# Mutations in a minibinder against a Sphingomonas response regulator

The site on this response regulator, from an unclassified Sphingomonas, sets exposed aromatic and aliphatic side chains beside charged ones. A binder must cover the nonpolar surface while leaving the neighbouring polar groups with partners or access to water.

Target sequence: MNAIFPEGALNGCRTLIVEDEYFIAVLLERSLQDQGANIVASLGRLSDALEFARSDGFSADAALVDVNLDGEMSFALIDQLISRSVPVILLSGYDKHLLPTRFAALPQLQKPASMPQVIAAVRDAASVSSNRSE

Starting binder, 66 residues: SKEEVIEQFRRQKREFNRYFAENPGASPEEKERRFEAIMDWFKVNYREVSGDGEEAEEVFSRYLLQ

The two are predicted to dock like this:
């Protein structure tokens, strides 16, 4: 094997992606992987993401979550991720005003967001998670 | 024209999204290949019609991250 991981902003960061548009999800996966992240899952449906986040084996250093998943608000998923101590970064569009106040302190990226903005937000979230001894 | 390239890109994205929604068993390699084909097509064709006055990266973000 001759895979050399570049020294990137996200080296080793286990990242969950929840995005309902498959094309955008692939872009996010590739961009984060180019920075060294390990994508633990990339899920498009709220029900699938909830099941994954509730599983006994689930862990992640950060989660990038679209607030609106094909018309369904991802609030229950966000609550589940917080309960598992997973840092959450929100992707929000025109519906950001519907965000419950309990999520006001979460990092938010308003669409359209650039890939450097996404990478920085994931890195910042993961550094909080990795601040524990390992 | 720019409009034609953008409309074709959007069509390709919709077809990509539909295909993989309808074919959950499709291989990761096929998904990657189709993604790369669309991105390569857009980069080449948009650059050819945009001239020097518009940033491909800015347009790219608009149509990729909504």
């Amino acid at each position: 094997m001759n895979a050399i991981f570049p020294e990137g902003a996200l080296n080793g960061c286990r990242t969950l992606i929840v995005e309902d548009e498959y094309f955008i999800a692939v872009l996010l996966e590739r961009s984060l992987q180019d920075q060294g992240a390990n994508i633990v899952a990339s899920l498009g449906r709220l029900s699938d993401a909830l099941e994954f986040a509730r599983s006994d084996g689930f862990s992640a250093d950060a989660a990038l979550v679209d607030v609106n998943l094909d018309g369904e608000m991802s609030f229950a998923l966000i609550d589940q991720l917080i309960s598992r101590s997973v840092p959450v970064i929100l992707l929000s569009g025109y519906d950001k005003h519907l965000l419950p106040t309990r999520f006001a302190a979460l990092p938010q990226l308003q669409k359209p967001a650039s890939m450097p903005q996404v990478i920085a937000a994931v890195r910042d979230a993961a550094s909080v998670s990795s601040n524990r001894s390992e | 024209s720019k409009e034609e390239v953008i409309e074709q890109f959007r069509r390709q994205k919709r077809e990509f999204n539909r295909y993989f929604a309808e074919n959950p068993g499709a291989s990761p390699e096929e998904k990657e290949r189709r993604f790369e084909a669309i991105m390569d097509w857009f980069k080449v064709n948009y650059r050819e019609v945009s001239g020097d006055g518009e940033e491909a990266e800015e347009v790219f973000s608009r149509y990729l991250l909504q």

All structures and binding effects described here are computed predictions, not experimental measurements.

The starting binder surrounds target Phe23 with residues from three helices. Binder Asn17 hydrogen-bonds to target Glu21 and to the backbone of target Tyr22 and Phe23. Every mutation is made in the binder, and each mutant is compared with its parent, the best design up to that point.

## Phenylalanine 35 to leucine

Phenylalanine 35 to leucine is predicted to bind more weakly than the parent. From helix 2, the phenylalanine lies against target Phe23, Val26, Leu27 and Arg30. The mutant cannot be placed reliably on the target, suggesting that leucine is too small to span this patch. Phe35 stays.

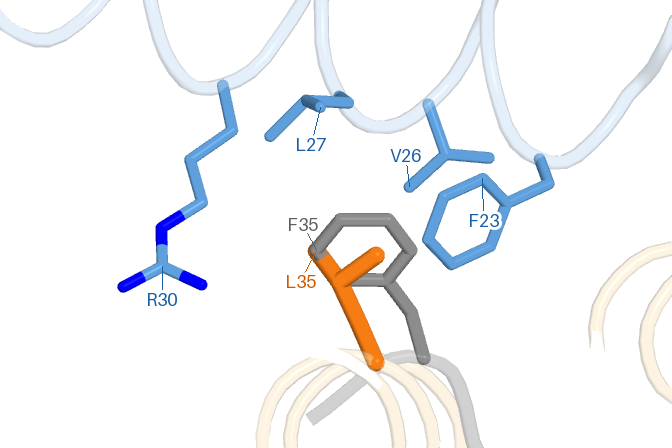
Phenylalanine 35 (gray) to leucine (orange), with target Phe23, Val26, Leu27 and Arg30 in blue. Dashes in these pictures mark polar contacts in a single prediction; only those that persist from model to model count as bonds in the text.

## Glutamate 32 to tyrosine

Judged against the parent, glutamate 32 to tyrosine confers improved predicted binding. The helix 2 glutamate forms a salt bridge with target Arg30. Tyrosine gives up that charge pair but still rests against the arginine, adds contact with target Val26 and hydrogen-bonds to target Glu29. A ring with a polar tip probably suits this boundary between nonpolar and charged surface. The mutation is carried forward.

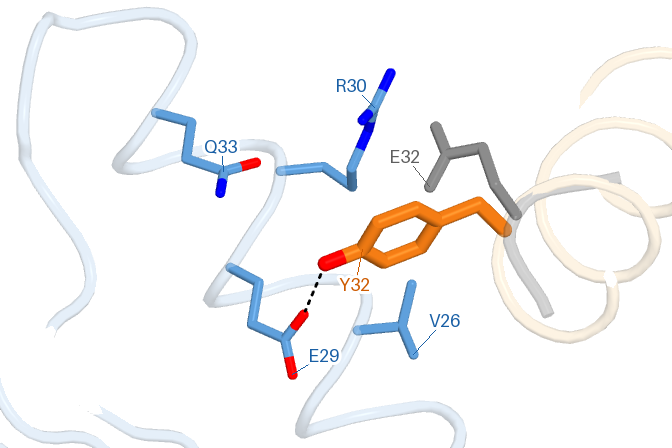
Glutamate 32 to tyrosine, with target Val26, Glu29, Arg30 and Gln33.

## Lysine 43 to leucine

Much weaker binding is computed for lysine 43 to leucine. Neither side chain at this helix 2 position makes lasting contact with the target, so the contacts do not explain the loss. Lys43 is retained.

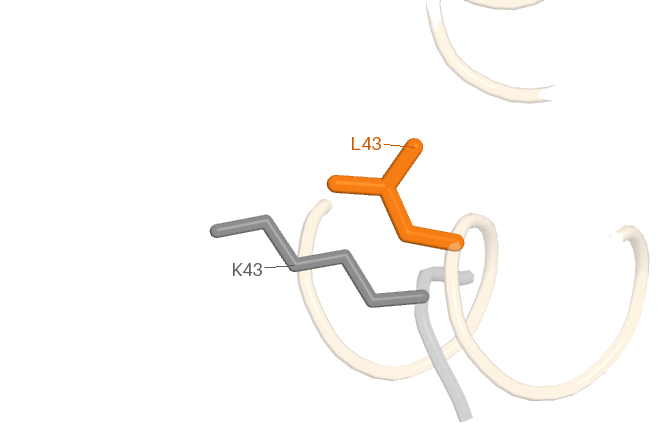
Lysine 43 to leucine, with no target residue close enough to draw.

## Arginine 62 to leucine

Arginine 62 to leucine is predicted to be equivalent to the parent. This helix 3 position has no persistent target partner before or after, consistent with its charge contributing little. The mutation is not adopted.

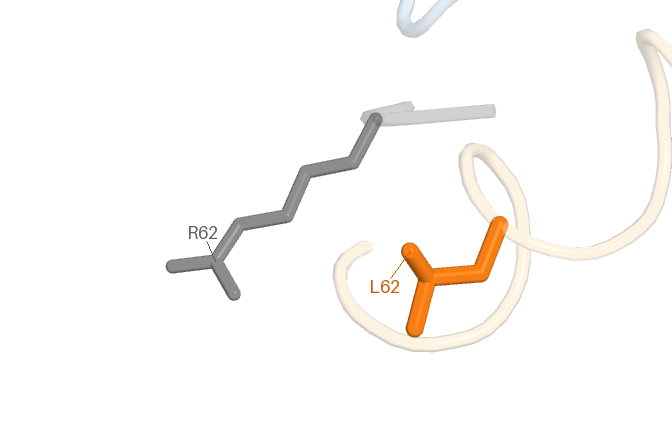
Arginine 62 to leucine, with the parent overlaid on the mutant's pose and no target residue near enough to show.

## Phenylalanine 16 to leucine

Relative to the parent, phenylalanine 16 to leucine greatly diminishes modelled binding. The helix 1 ring meets target Tyr22 and Phe23, whereas the mutant has no dependable bound arrangement. A branched side chain may be a poor substitute for a flat face among these aromatics. Phe16 stays.

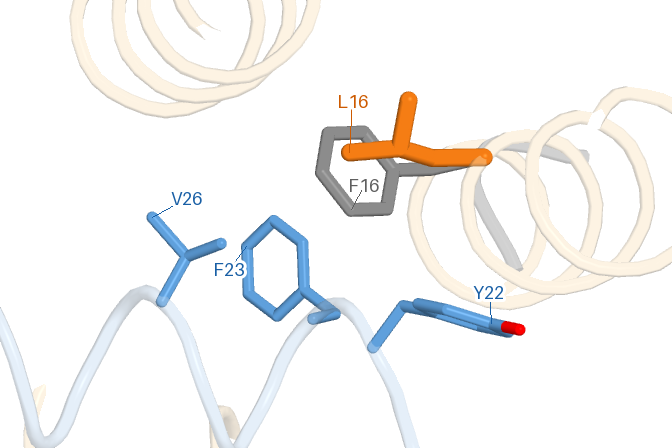
Phenylalanine 16 to leucine, overlaid on the parent's pose, with target Tyr22, Phe23 and Val26.

## Leucine 64 to glycine

Tighter binding is computed for leucine 64 to glycine. The helix 3 leucine sits against target Ile24 and Leu27, while glycine only grazes these and target Phe23. However, neighbouring binder Leu65 gains contact with target Leu27, Leu28 and Met115. Although glycine usually destabilizes helices, removing this side chain may let its neighbour settle against the target. The mutant becomes the parent.

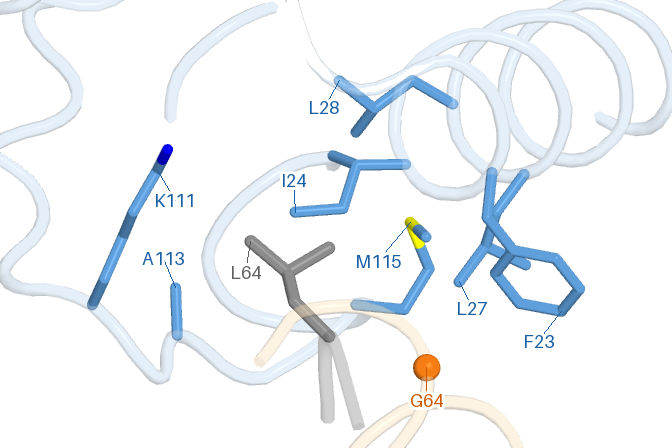
Leucine 64 to glycine, with target residues including Phe23, Ile24, Leu27, Leu28 and Met115.

## Glutamate 36 to alanine

Glutamate 36 to alanine is expected to bind about as well as the parent. Helix 2 loses a salt bridge to target Arg30, and alanine makes no stable contact, but binder Phe35 now leans on that arginine. The new packing may compensate, or the bridge may be worth little in water. Glu36 is kept.

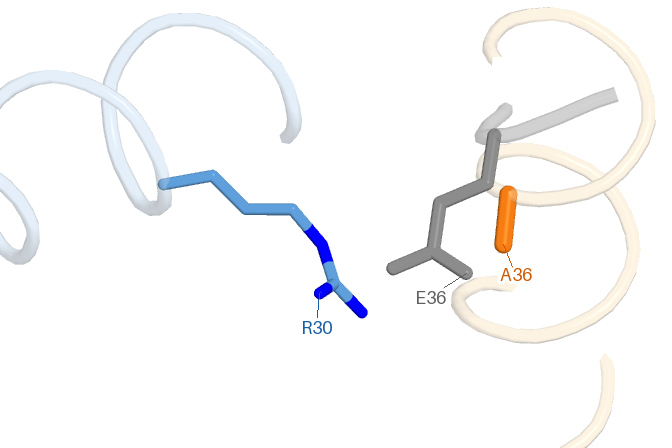
Glutamate 36 to alanine, with target Arg30.

## Phenylalanine 16 to methionine

Judged against the parent, phenylalanine 16 to methionine confers diminished predicted binding. Methionine still reaches target Tyr22 and Phe23, and binder Lys31 gains contact with that tyrosine. Binder Asn17, however, loses its hydrogen bonds to target Glu21 and the Phe23 backbone. Together with the leucine mutant, this suggests that the rigid ring helps position helix 1. The parent stands.

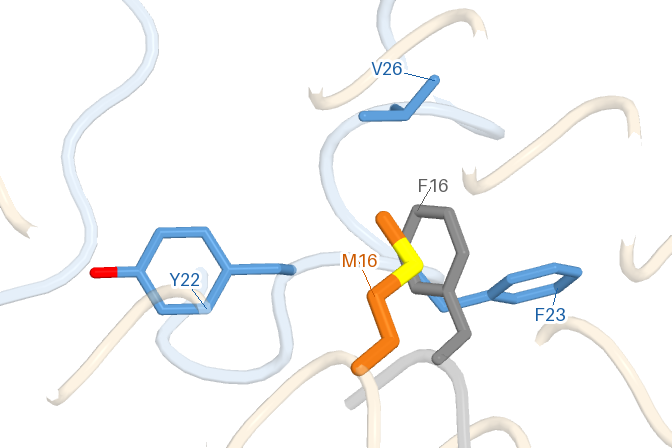
Phenylalanine 16 to methionine, with target Tyr22, Phe23 and Val26.

## Glutamine 66 to asparagine

Essentially unaltered binding is computed for glutamine 66 to asparagine. Both residues touch target Pro112, and asparagine adds a hydrogen bond to the backbone of target Ala113. At a potentially mobile chain end, that bond may offer little. Gln66 remains.

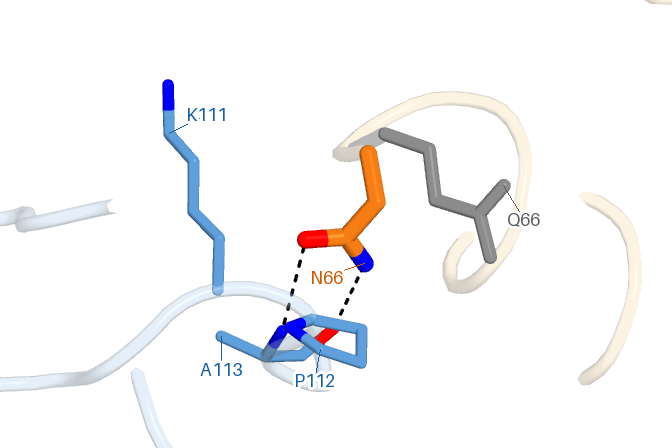
Glutamine 66 to asparagine, with target Lys111, Pro112 and Ala113.

## Phenylalanine 20 to tyrosine

Phenylalanine 20 to tyrosine is predicted to bind far more weakly than the parent. Either ring on helix 1 contacts target Tyr22, but binder Asn17 loses its hydrogen bond to target Glu21, and binder Gln66 leaves target Pro112. New contacts from binder Met39 to target Phe23 and binder Leu65 to target Ala113 evidently fail to compensate. The added hydroxyl may shift how the binder sits. Phe20 is retained.

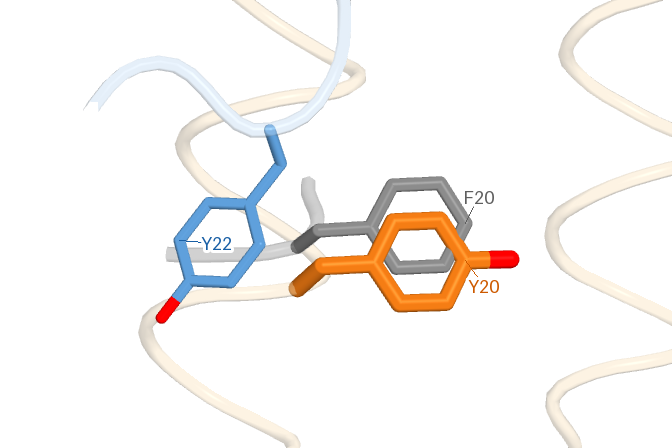
Phenylalanine 20 to tyrosine, with target Tyr22.

## Leucine 65 to methionine

Compared with the parent, leucine 65 to methionine improves modelled binding. Both helix 3 residues contact target Leu27, Leu28 and Met115, but methionine exchanges target Ser114 for Ile24. Its longer, flexible chain plausibly follows this nonpolar surface more closely. The mutation is carried forward.

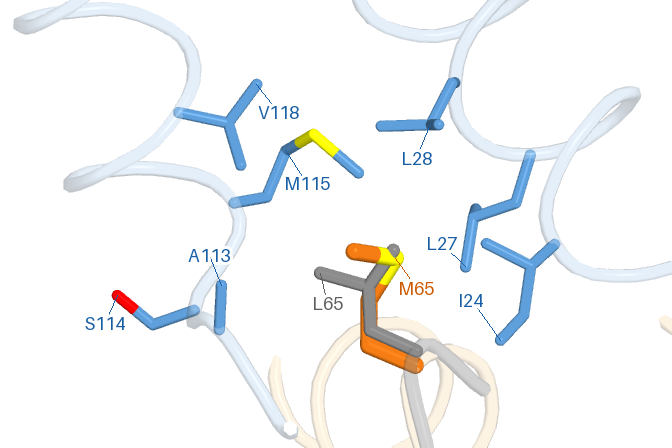
Leucine 65 to methionine, with target residues including Ile24, Leu27, Leu28, Ser114 and Met115.

## Alanine 21 to serine

Computed binding is about the same for alanine 21 to serine. Both small helix 1 residues merely brush target Tyr22, so the hydroxyl appears to add nothing useful. Ala21 stays.

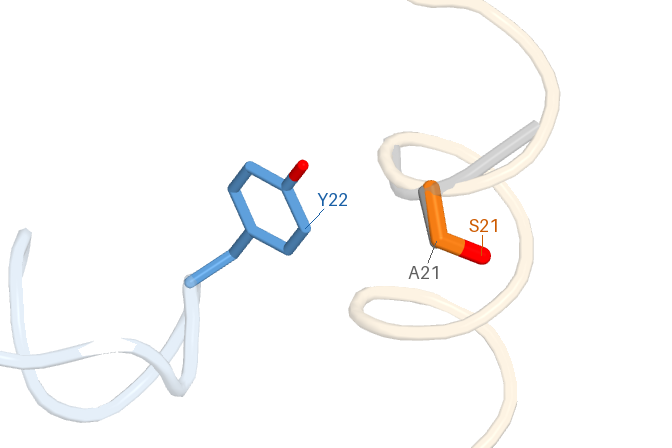
Alanine 21 to serine, with target Tyr22.

## Phenylalanine 20 to leucine

Phenylalanine 20 to leucine is predicted to bind less tightly than the parent. Leucine preserves contact with target Tyr22, which binder Lys31 and Tyr32 now also engage, and binder Tyr32 gains a hydrogen bond to target Arg30. Yet binder Asn17 loses its bonds to target Glu21 and the Tyr22 backbone. Both replacements at position 20 thus disturb Asn17, suggesting that phenylalanine's exact shape supports its alignment. The mutant is set aside.

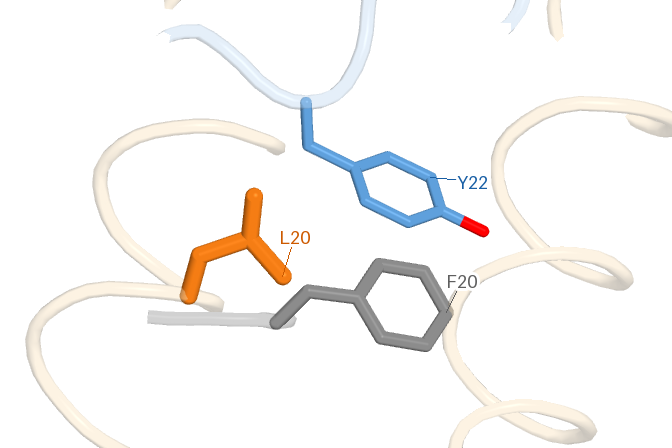
Phenylalanine 20 to leucine, with target Tyr22.

## Glutamate 55 to aspartate

Judged against the parent, glutamate 55 to aspartate confers no appreciable change in predicted binding. This loop position keeps its charge and engages the target steadily in neither form. Binder Phe35 gains contact with target Arg30 without evident benefit. Glu55 remains.

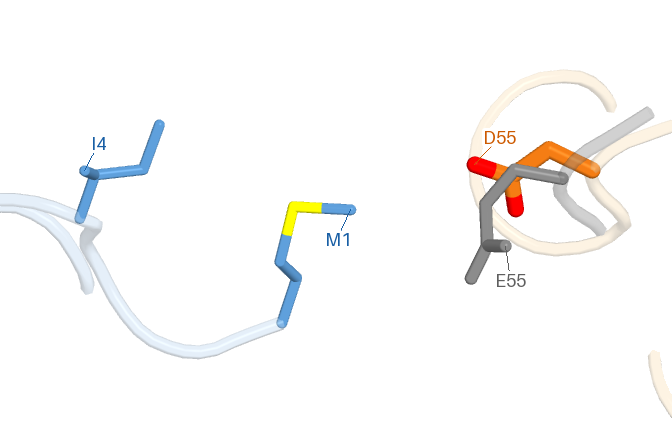
Glutamate 55 to aspartate, with target Met1 and Ile4.

## Phenylalanine 60 to isoleucine

Weaker binding is computed for phenylalanine 60 to isoleucine. The helix 3 ring lies against target Phe23, whereas isoleucine only skims target Leu27. Binder Lys13 gains a salt bridge to target Glu21 and binder Met65 reaches target Pro112, but the lost aromatic contact apparently matters more. Phe60 is kept.

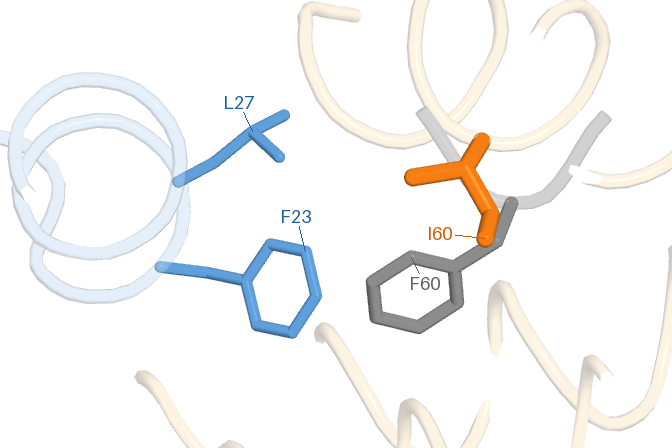
Phenylalanine 60 to isoleucine, with target Phe23 and Leu27.

## Glutamate 57 to leucine

Glutamate 57 to leucine is expected to roughly match the parent. Neither helix 3 residue holds a contact with the target, so the added nonpolar surface presumably goes unused. The parent is unchanged.

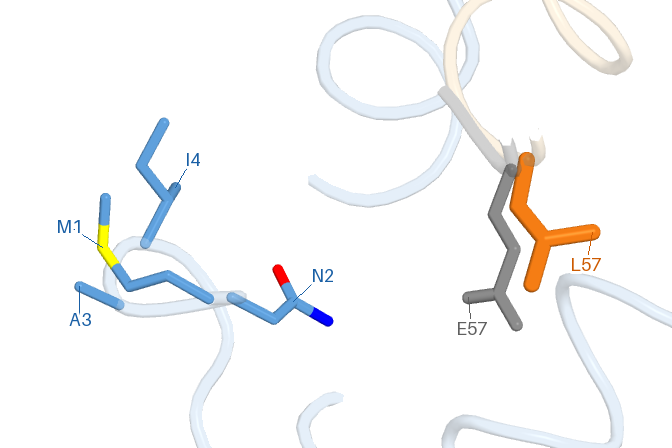
Glutamate 57 to leucine, with target Met1, Asn2, Ala3 and Ile4.

## Lysine 13 to isoleucine

Relative to the parent, lysine 13 to isoleucine sharply diminishes predicted binding. Both helix 1 residues contact target Phe23, but the hydrogen bond from binder Asn17 to target Glu21 disappears. Binder Met65 trades target Leu28 for Pro112, which binder Gln66 releases, while binder Met39 gains target Phe23. Isoleucine's branching near the backbone, or the loss of positive charge near target Glu21, may unsettle the interface. Lys13 stays.

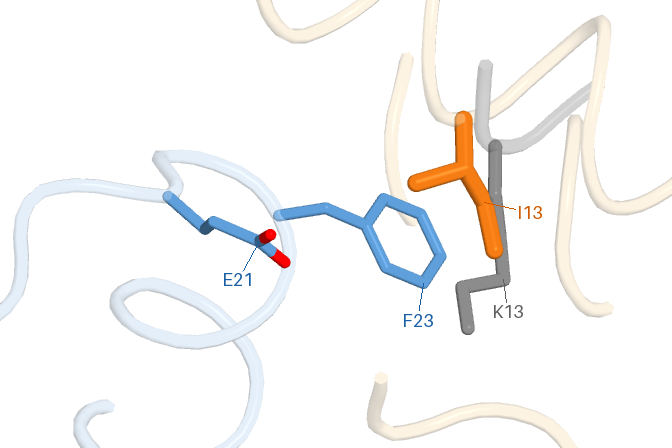
Lysine 13 to isoleucine, with target Glu21 and Phe23.

## The resulting design and the site's preferences

The best design combines glutamate 32 to tyrosine, leucine 64 to glycine and leucine 65 to methionine. It is predicted to bind far better than the starting binder, with a confidently modelled interface.

Final sequence: SKEEVIEQFRRQKREFNRYFAENPGASPEEKYRRFEAIMDWFKVNYREVSGDGEEAEEVFSRYGMQ

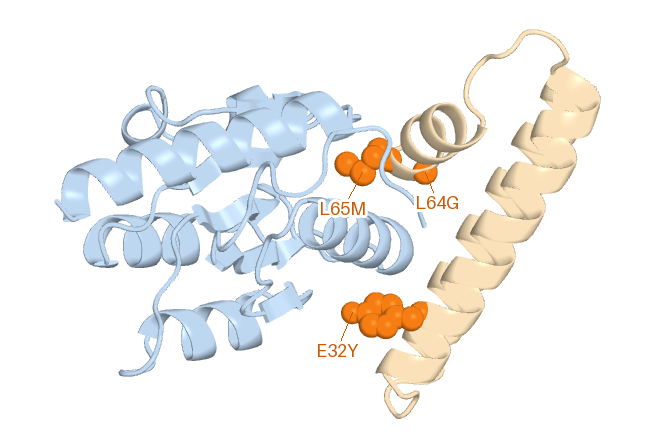
The final complex, with the target in pale blue, the binder in pale orange and side chains that differ from the start as orange spheres.

The predictions favor phenylalanines at binder positions 16, 20, 35 and 60, gathered around target Tyr22 and Phe23. They also favor keeping binder Asn17 bonded to target Glu21: every mutant that loses this bond fares worse, although Asn17 itself is never mutated. Around this core, they prefer tyrosine at position 32 to join target Val26 and Glu29, and glycine at 64 beside a flexible methionine at 65 that covers target Ile24, Leu27, Leu28 and Met115.

The models argue against aliphatic replacements for those four rings, a hydroxyl on binder Phe20, and branched nonpolar residues in place of binder Lys13 or Lys43, the latter for reasons the contacts leave open. Individual salt bridges appear to matter less than a close fit around the target's aromatic pair.